Client: One serine stands out in this site on an acyl carrier protein from Hyalangium, the one where such proteins usually carry their phosphopantetheine arm.

The target sequence: MHRLEPAPRRGPALDRDELVAWMQDAIREIRLDLSREQVEEEASLVHDLGFDSLALEGLMARVKARFPSVDLTPWYMRAAQHGQDSLATLVDFLLQMDARNPPREGDET

The starting nanobody: QVQLVESGGGLVQAGGSLRLSCAASGSKNEILFEGWYRQAPGKQRELVAAIPPIGSGTYADSVKGRFTISRDNAKNTVYLQMNSLKPGDTAVYYCNLLELRRGEYLSYWGQGTQVTVSS

Folding the sequences together gives this model.
């Protein structure tokens, strides 16, 4: 017995490896000089990759387009407080938000 | 470098409204967000709302639909319109500005303004 399937509650689970690859592509669209391999999961967007505020907002616009309900402010505050602004922290934040805050928009009303 | 001056707090009945203001001076660098946090006695400080220099605000789930953050760029001031206030909104509200300067994140805070919601 694999799963109970009464009614759909959510879409498929997020795949971390796919999200990492997608994010690397998005970063490279903003920074055309970087290869996917150079955009390491643990590299700081600001300190290592040289993102300025316009580049950060460009990346976050892509994230919001894919995750329209996401609130990115907690990620920014953690980045400022602890210097943890890598691709990995953003991916893990998105995975955590999806797990903690299932889709609310119109599903249960 | 950056100074934040909050105003607009006070005592209000449940169901009422308040508008908080946060005036910033000296903030001409790469601003990432401005926003509001709150802290009730005995609780951790929590994010309420934030707004980028250009674009729409984002909100904690507990205030969505009731609170609206906005910016007046000419006055370098961020507002928090708080409607349908509940006793659970009682807290000290802190203005926050996050900037990027020379590749470093810098966070600035106001001294806080008390909001008290009574029944």
């Amino acid at each position: 017995m694999h799963r109970l399937e009464p009614a759909p509650r959510r879409g498929p689970a997020l795949d971390r490896d796919e999200l990492v690859a997608w994010m690397q592509d998005a970063i490279r669209e903003i920074r055309l000089d970087l290869s996917r391999e150079q955009v390491e999961e643990e590299a700081s967007l600001v300190h290592d990759l040289g993102f300025d505020s316009l580049a950060l907002e460009g990346l976050m616009a892509r994230v919001k387009a894919r995750f329209p309900s996401v609130d990115l402010t907690p990620w920014y505050m953690r980045a400022a407080q602890h210097g943890q602004d890598s691709l990995a922290t953003l991916v893990d934040f998105l995975l955590q938000m999806d797990a903690r805050n299932p889709p609310r928009e119109g599903d249960e009303t | 470098q950056v100074q934040l001056v909050e105003s607009g707090g006070g005592l209000v009945q449940a169901g009422g409204s308040l508008r908080l203001s946060c005036a910033a001076s000296g903030s001409k660098n790469e601003i990432l967000f401005e926003g509001w946090y709150r802290q009730a006695p005995g609780k951790q400080r929590e994010l309420v709302a934030a707004i980028p220099p250009i674009g729409s605000g984002t909100y904690a789930d507990s205030v969505k639909g009731r609170f609206t953050i906005s910016r007046d760029n000419a006055k370098n001031t961020v507002y928090l319109q708080m409607n349908s206030l509940k006793p659970g909104d009682t807290a000290v509200y802190y203005c926050n500005l996050l900037e990027l300067r020379r590749g470093e994140y810098l966070s600035y805070w106001g001294q806080g303004t008390q909001v008290t919601v009574s029944s």

Consultant: That is target S53, on a mostly helical surface. Numbering is sequential along each chain, without an antibody scheme, and mutations are always in the binder. All structures and outcomes here are computed, not measured.

Client: Does a variant with F to M at position 33, L to N at 100 and G to V at 103 lose or gain affinity?

Consultant: It loses a great deal of predicted affinity. F33 lay against target Y76, L100 against target V46 and D52, and G103 made a backbone hydrogen bond to target H47. No reliable pose emerges, so the cause is unclear.

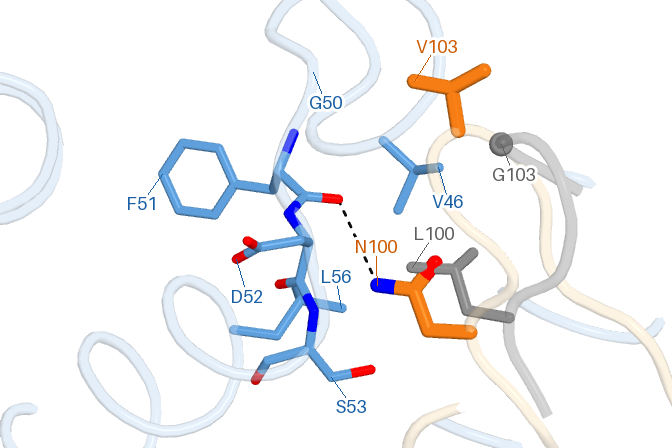
Positions 100 (L to N) and 103 (G to V) near target V46 and D52, with old side chains gray, new ones orange and the target blue. These views use one predicted model apiece and draw its polar contacts as dashes; the discussion ignores those that don't recur across predictions.

Client: Does A to M at position 50 strengthen binding?

Consultant: No, predicted binding stays about the same. This CDR2 alanine grazes target T73 and methionine reaches it properly, apparently for little return. The parent sequence stands.

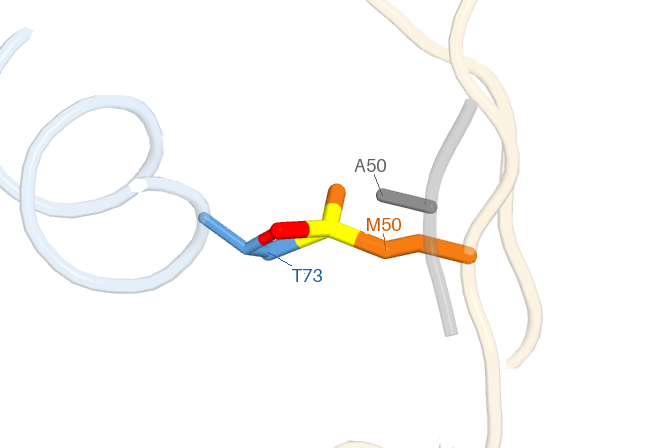
A to M at position 50, beside target T73.

Client: Any penalty from A to S at position 50, L to N at 98 and Y to H at 105?

Consultant: Yes, a large predicted penalty, with no dependable pose. In CDR3, L98 touched target Y76 and A80, while Y105 covered target V46, A79 and A80 and hydrogen-bonded to D85. More polar replacements probably suit that greasy patch poorly.

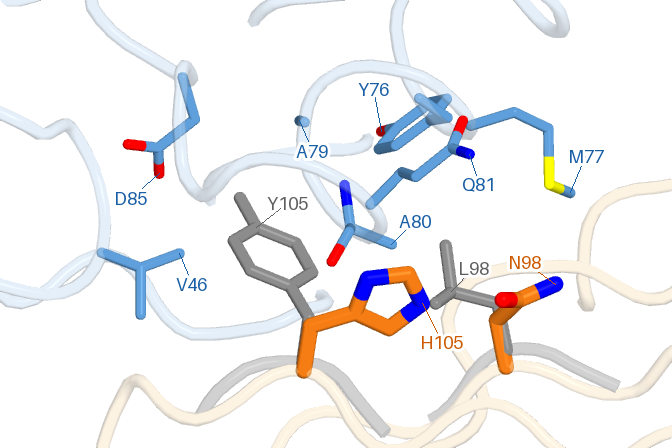
Positions 105 (Y to H) and 98 (L to N), overlaid on the parent's pose near target Y76, A80 and D85.

Client: Is the variant with L to I at position 100, E to R at 104 and S to E at 107 worse at binding?

Consultant: No, it is predicted to be better and becomes the parent sequence. I100 keeps target V46 and D52 and adds S53, while R104 and E107 only brush the target. The pose shifts and binder L98 leaves target Y76, so credit is hard to assign.

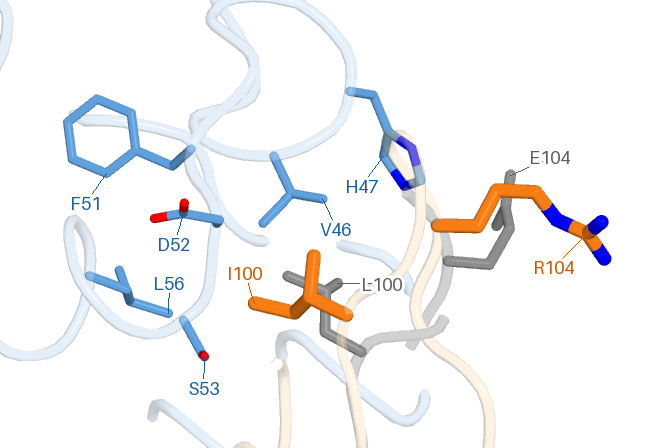
Positions 100 (L to I) and 104 (E to R), near target V46, D52 and S53.

Client: Do E to R at position 30 and Y to W at 105 lose or gain affinity?

Consultant: They gain predicted affinity and carry forward. R30, in CDR1, meets target S53 and forms a salt bridge with target E57. The larger W105 keeps the tyrosine's contacts, including the hydrogen bond, and adds target L56, W75 and Y76. Binder L98 also regains Y76. Either mutation could be responsible.

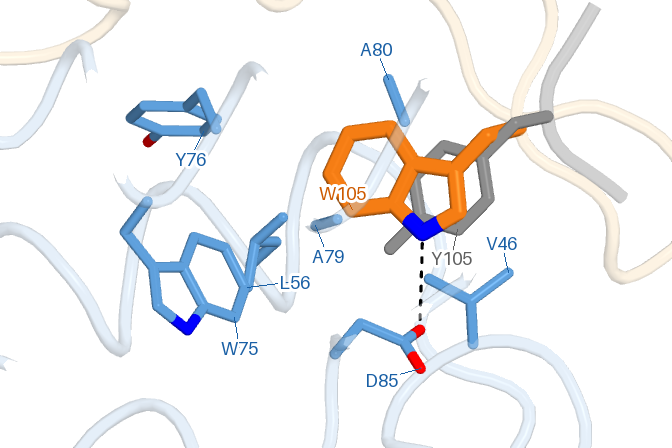
Y to W at position 105, among target V46, L56, W75, Y76 and D85.

Client: Do R to K at position 30 and P to R at 52 strengthen binding?

Consultant: No, modelled binding is about level, so neither stays. K30 lacks the salt bridge but makes a backbone hydrogen bond to target S53. R52 reaches target Y76, yet brings positive charge near target K64, and binder F33 loses Y76. The effects may cancel.

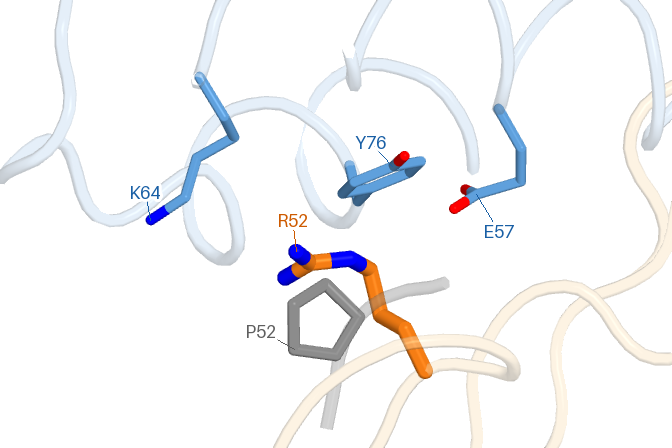
P to R at position 52, near target E57, K64 and Y76.

Client: Any penalty from P to T at position 52 alone?

Consultant: None; it's a predicted bonus, and we keep it. Proline hardly met target Y76, whereas threonine rests against it. It probably helps to make that contact without a charge beside target K64.

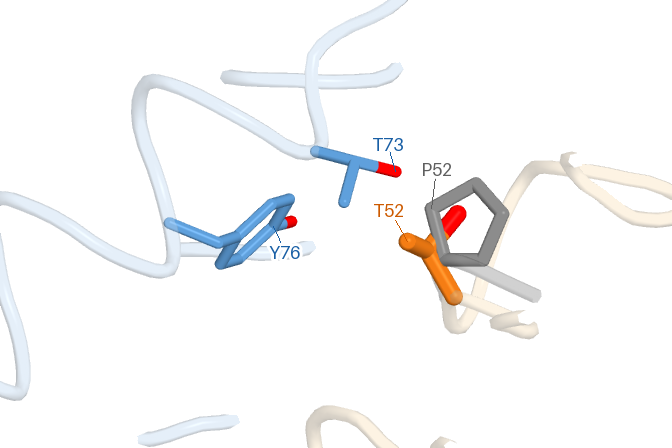
P to T at position 52, with target T73 and Y76.

Client: Is A to T at position 50 with R to F at 104 worse?

Consultant: No, they're comparable in the prediction, and the parent sequence stays. T50 hydrogen-bonds to target T73, F104 settles on target H47, and binder T58 reaches target D71. Extra contacts need not bring a gain.

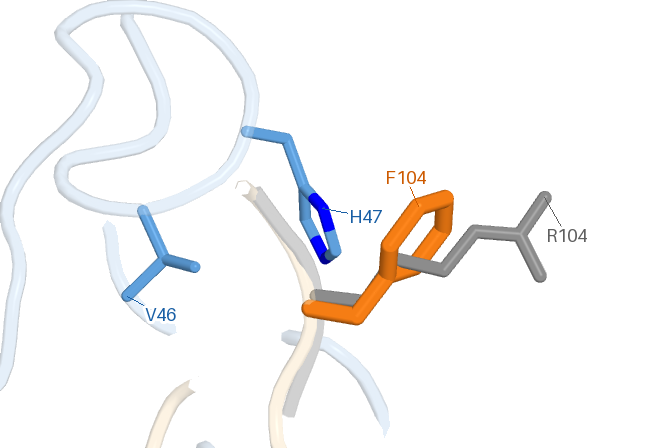
R to F at position 104, beside target V46 and H47.

Client: Do I to L at position 31, A to Y at 50 and I to A at 54 lose or gain affinity?

Consultant: They lose predicted affinity. Position 31 remains marginal. Y50 hydrogen-bonds to target D71 and T73, but A54 gives up target M60 and A61, and CDR1 loses contacts with target L54, Y76 and M77. The bulky tyrosine may displace the binder, though it isn't tested alone.

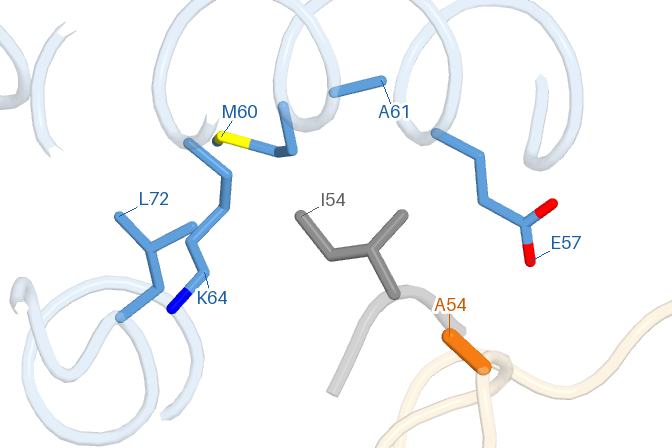
I to A at position 54, near target M60 and A61.

Client: Do L to V at position 32 and I to G at 54 strengthen binding?

Consultant: Yes, predicted binding strengthens, giving a new parent sequence. V32 still contacts target S53, L56 and Y76. G54 also abandons target M60 and A61, so those seem dispensable. Binder R30 loosens its hold, while N29 gains a backbone hydrogen bond to target S53 and T52 bonds to target K64. Smaller side chains may let the loops resettle.

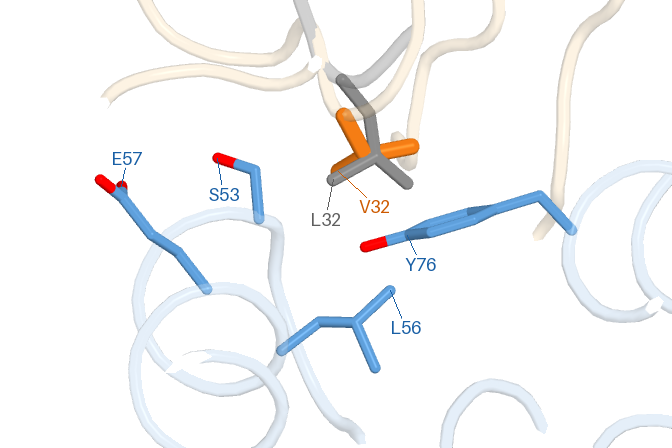
L to V at position 32, with target S53, L56 and Y76.

Client: Any penalty from F to E at position 33 and N to T at 96?

Consultant: Yes, a heavy one is predicted, with no trustworthy pose. F33 covered target T73, Y76 and M77, while N96 only skimmed M77. A charge on that largely nonpolar surface is the likelier cause.

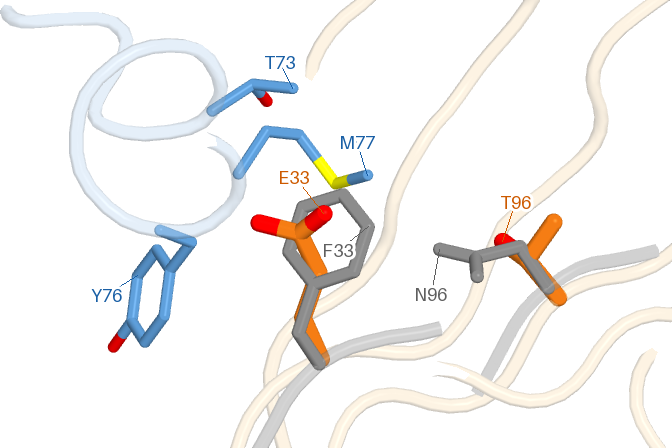
Positions 33 (F to E) and 96 (N to T), overlaid on the parent's pose near target T73, Y76 and M77.

Client: Is the variant with I to L at position 31, T to N at 52 and E to D at 107 worse?

Consultant: Yes, it is predicted to be worse. L31 drifts off the target, N52 loses the bond to target K64 and most contact with Y76, and the shorter D107 drops a hydrogen bond that E107 had formed with target Q81. Binder V32 also leaves target L56. These losses plausibly add up.

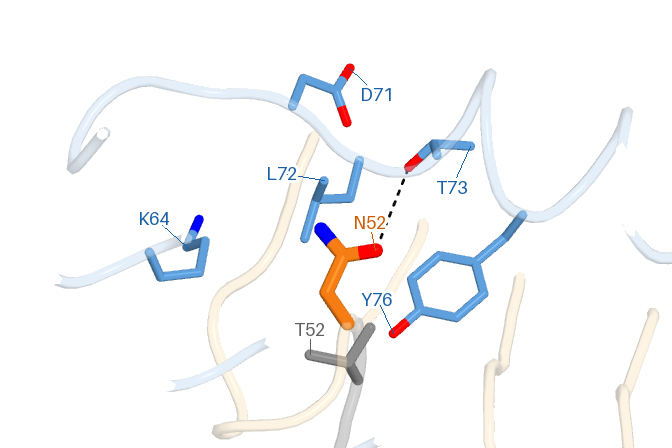
T to N at position 52, near target K64, T73 and Y76.

Client: Does G to K at position 103 lose or gain affinity?

Consultant: Neither, as predicted, so glycine stays. It now only grazes target V46 and H47, and lysine touches target G50 instead, suggesting a tolerant edge position.

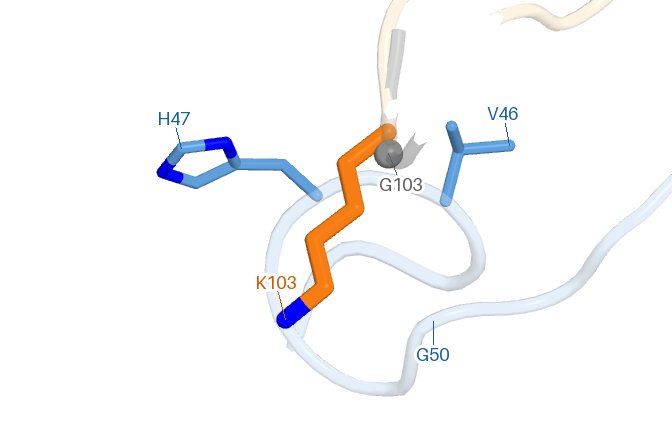
G to K at position 103, with target V46, H47 and G50.

Client: Does that mutation strengthen binding alongside R to D at position 30 and P to L at 53?

Consultant: No, computed binding is about unchanged, and the parent sequence stands. Position 30 hardly touches target S53 with either charge, and K103 again meets target G50. Binder L53 lies against target S53 and E57, but T52 loses its bond to target K64, perhaps an even trade.

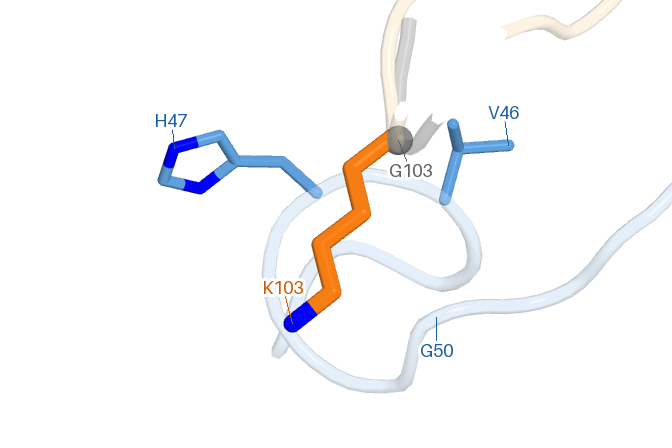
G to K at position 103 in this combination, near target V46, H47 and G50.

Client: Any penalty from P to Y at position 53, L to V at 98 and W to L at 105?

Consultant: Yes, a large predicted penalty. Y53 gains target E57, but V98 loses target Y76, and L105 loses target L56, W75, Y76 and the D85 hydrogen bond. Framework L47 also leaves target T73. Shrinking the CDR3 side chains probably leaves the patch underfilled.

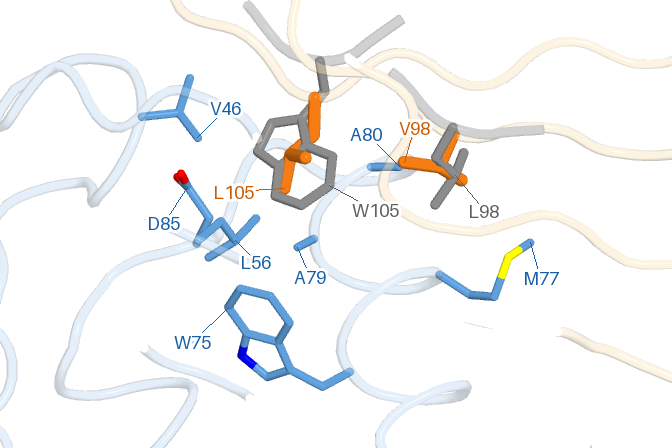
Positions 105 (W to L) and 98 (L to V), among target L56, W75, A80 and D85.

Client: Is the variant with R to D at position 30, F to L at 33 and P to L at 53 worse?

Consultant: No, it is predicted to be better, and we keep it. D30 remains peripheral, and L33 retains only target Y76. Binder L53 meets target S53 and E57, G54 gains a backbone hydrogen bond to target E57, and L98 reaches target M77, though N29 and T52 lose contacts. D30 and L53 were neutral alongside K103, which points to L33 without isolating it.

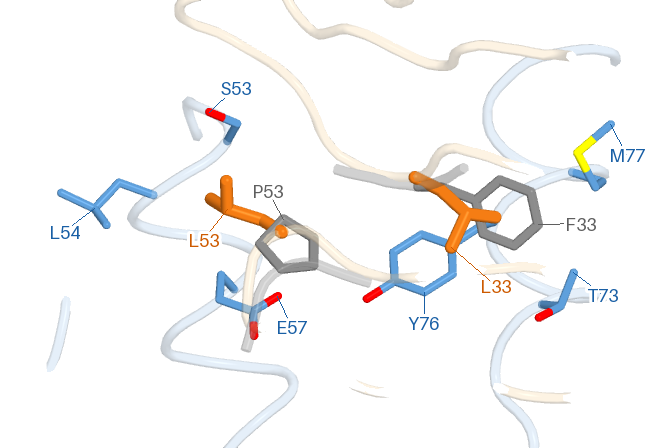
Positions 33 (F to L) and 53 (P to L), with target S53, E57, Y76 and M77.

Client: Which design comes out best, and what does this target want?

Consultant: That last variant, predicted to bind far better than the start, with a confidently modelled interface.

Its sequence: QVQLVESGGGLVQAGGSLRLSCAASGSKNDIVLEGWYRQAPGKQRELVAAITLGGSGTYADSVKGRFTISRDNAKNTVYLQMNSLKPGDTAVYYCNLLEIRRGRWLEYWGQGTQVTVSS

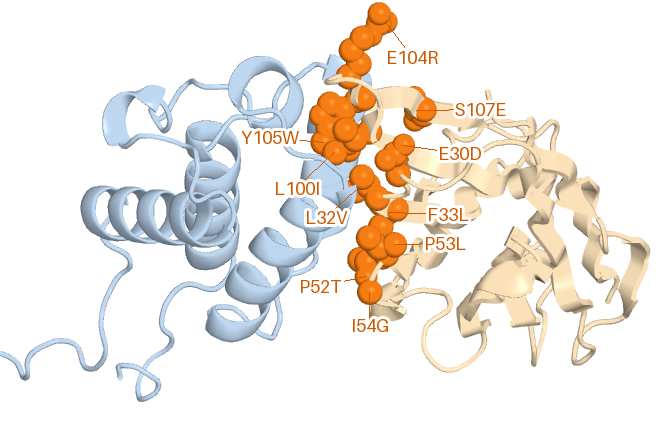
The final complex, target pale blue and binder pale orange, with side chains that differ from the start as orange spheres.

Consultant: The predictions favor a large aromatic hydrogen-bond donor at binder position 105, covering target V46, L56, W75, A79 and A80 while bonding to D85. They favor aliphatic side chains at binder 32, 33 and 98 around target Y76, and at 100 against target V46 and D52. Framework Y37 and L47 cover target M77 and T73.

Around that core, binder L53 and G54 meet target E57, T58 bonds to target T73, and E107 bonds to target Q81. Threonine at binder 52 helped when introduced, although its contacts later fade. Extra contacts from binder 50, 103 and 104 bring no evident gain.

Avoid charge at binder 33, polar replacements at 98 and 100, and smaller side chains at 98 and 105, remembering that each of these warnings comes from combined mutations.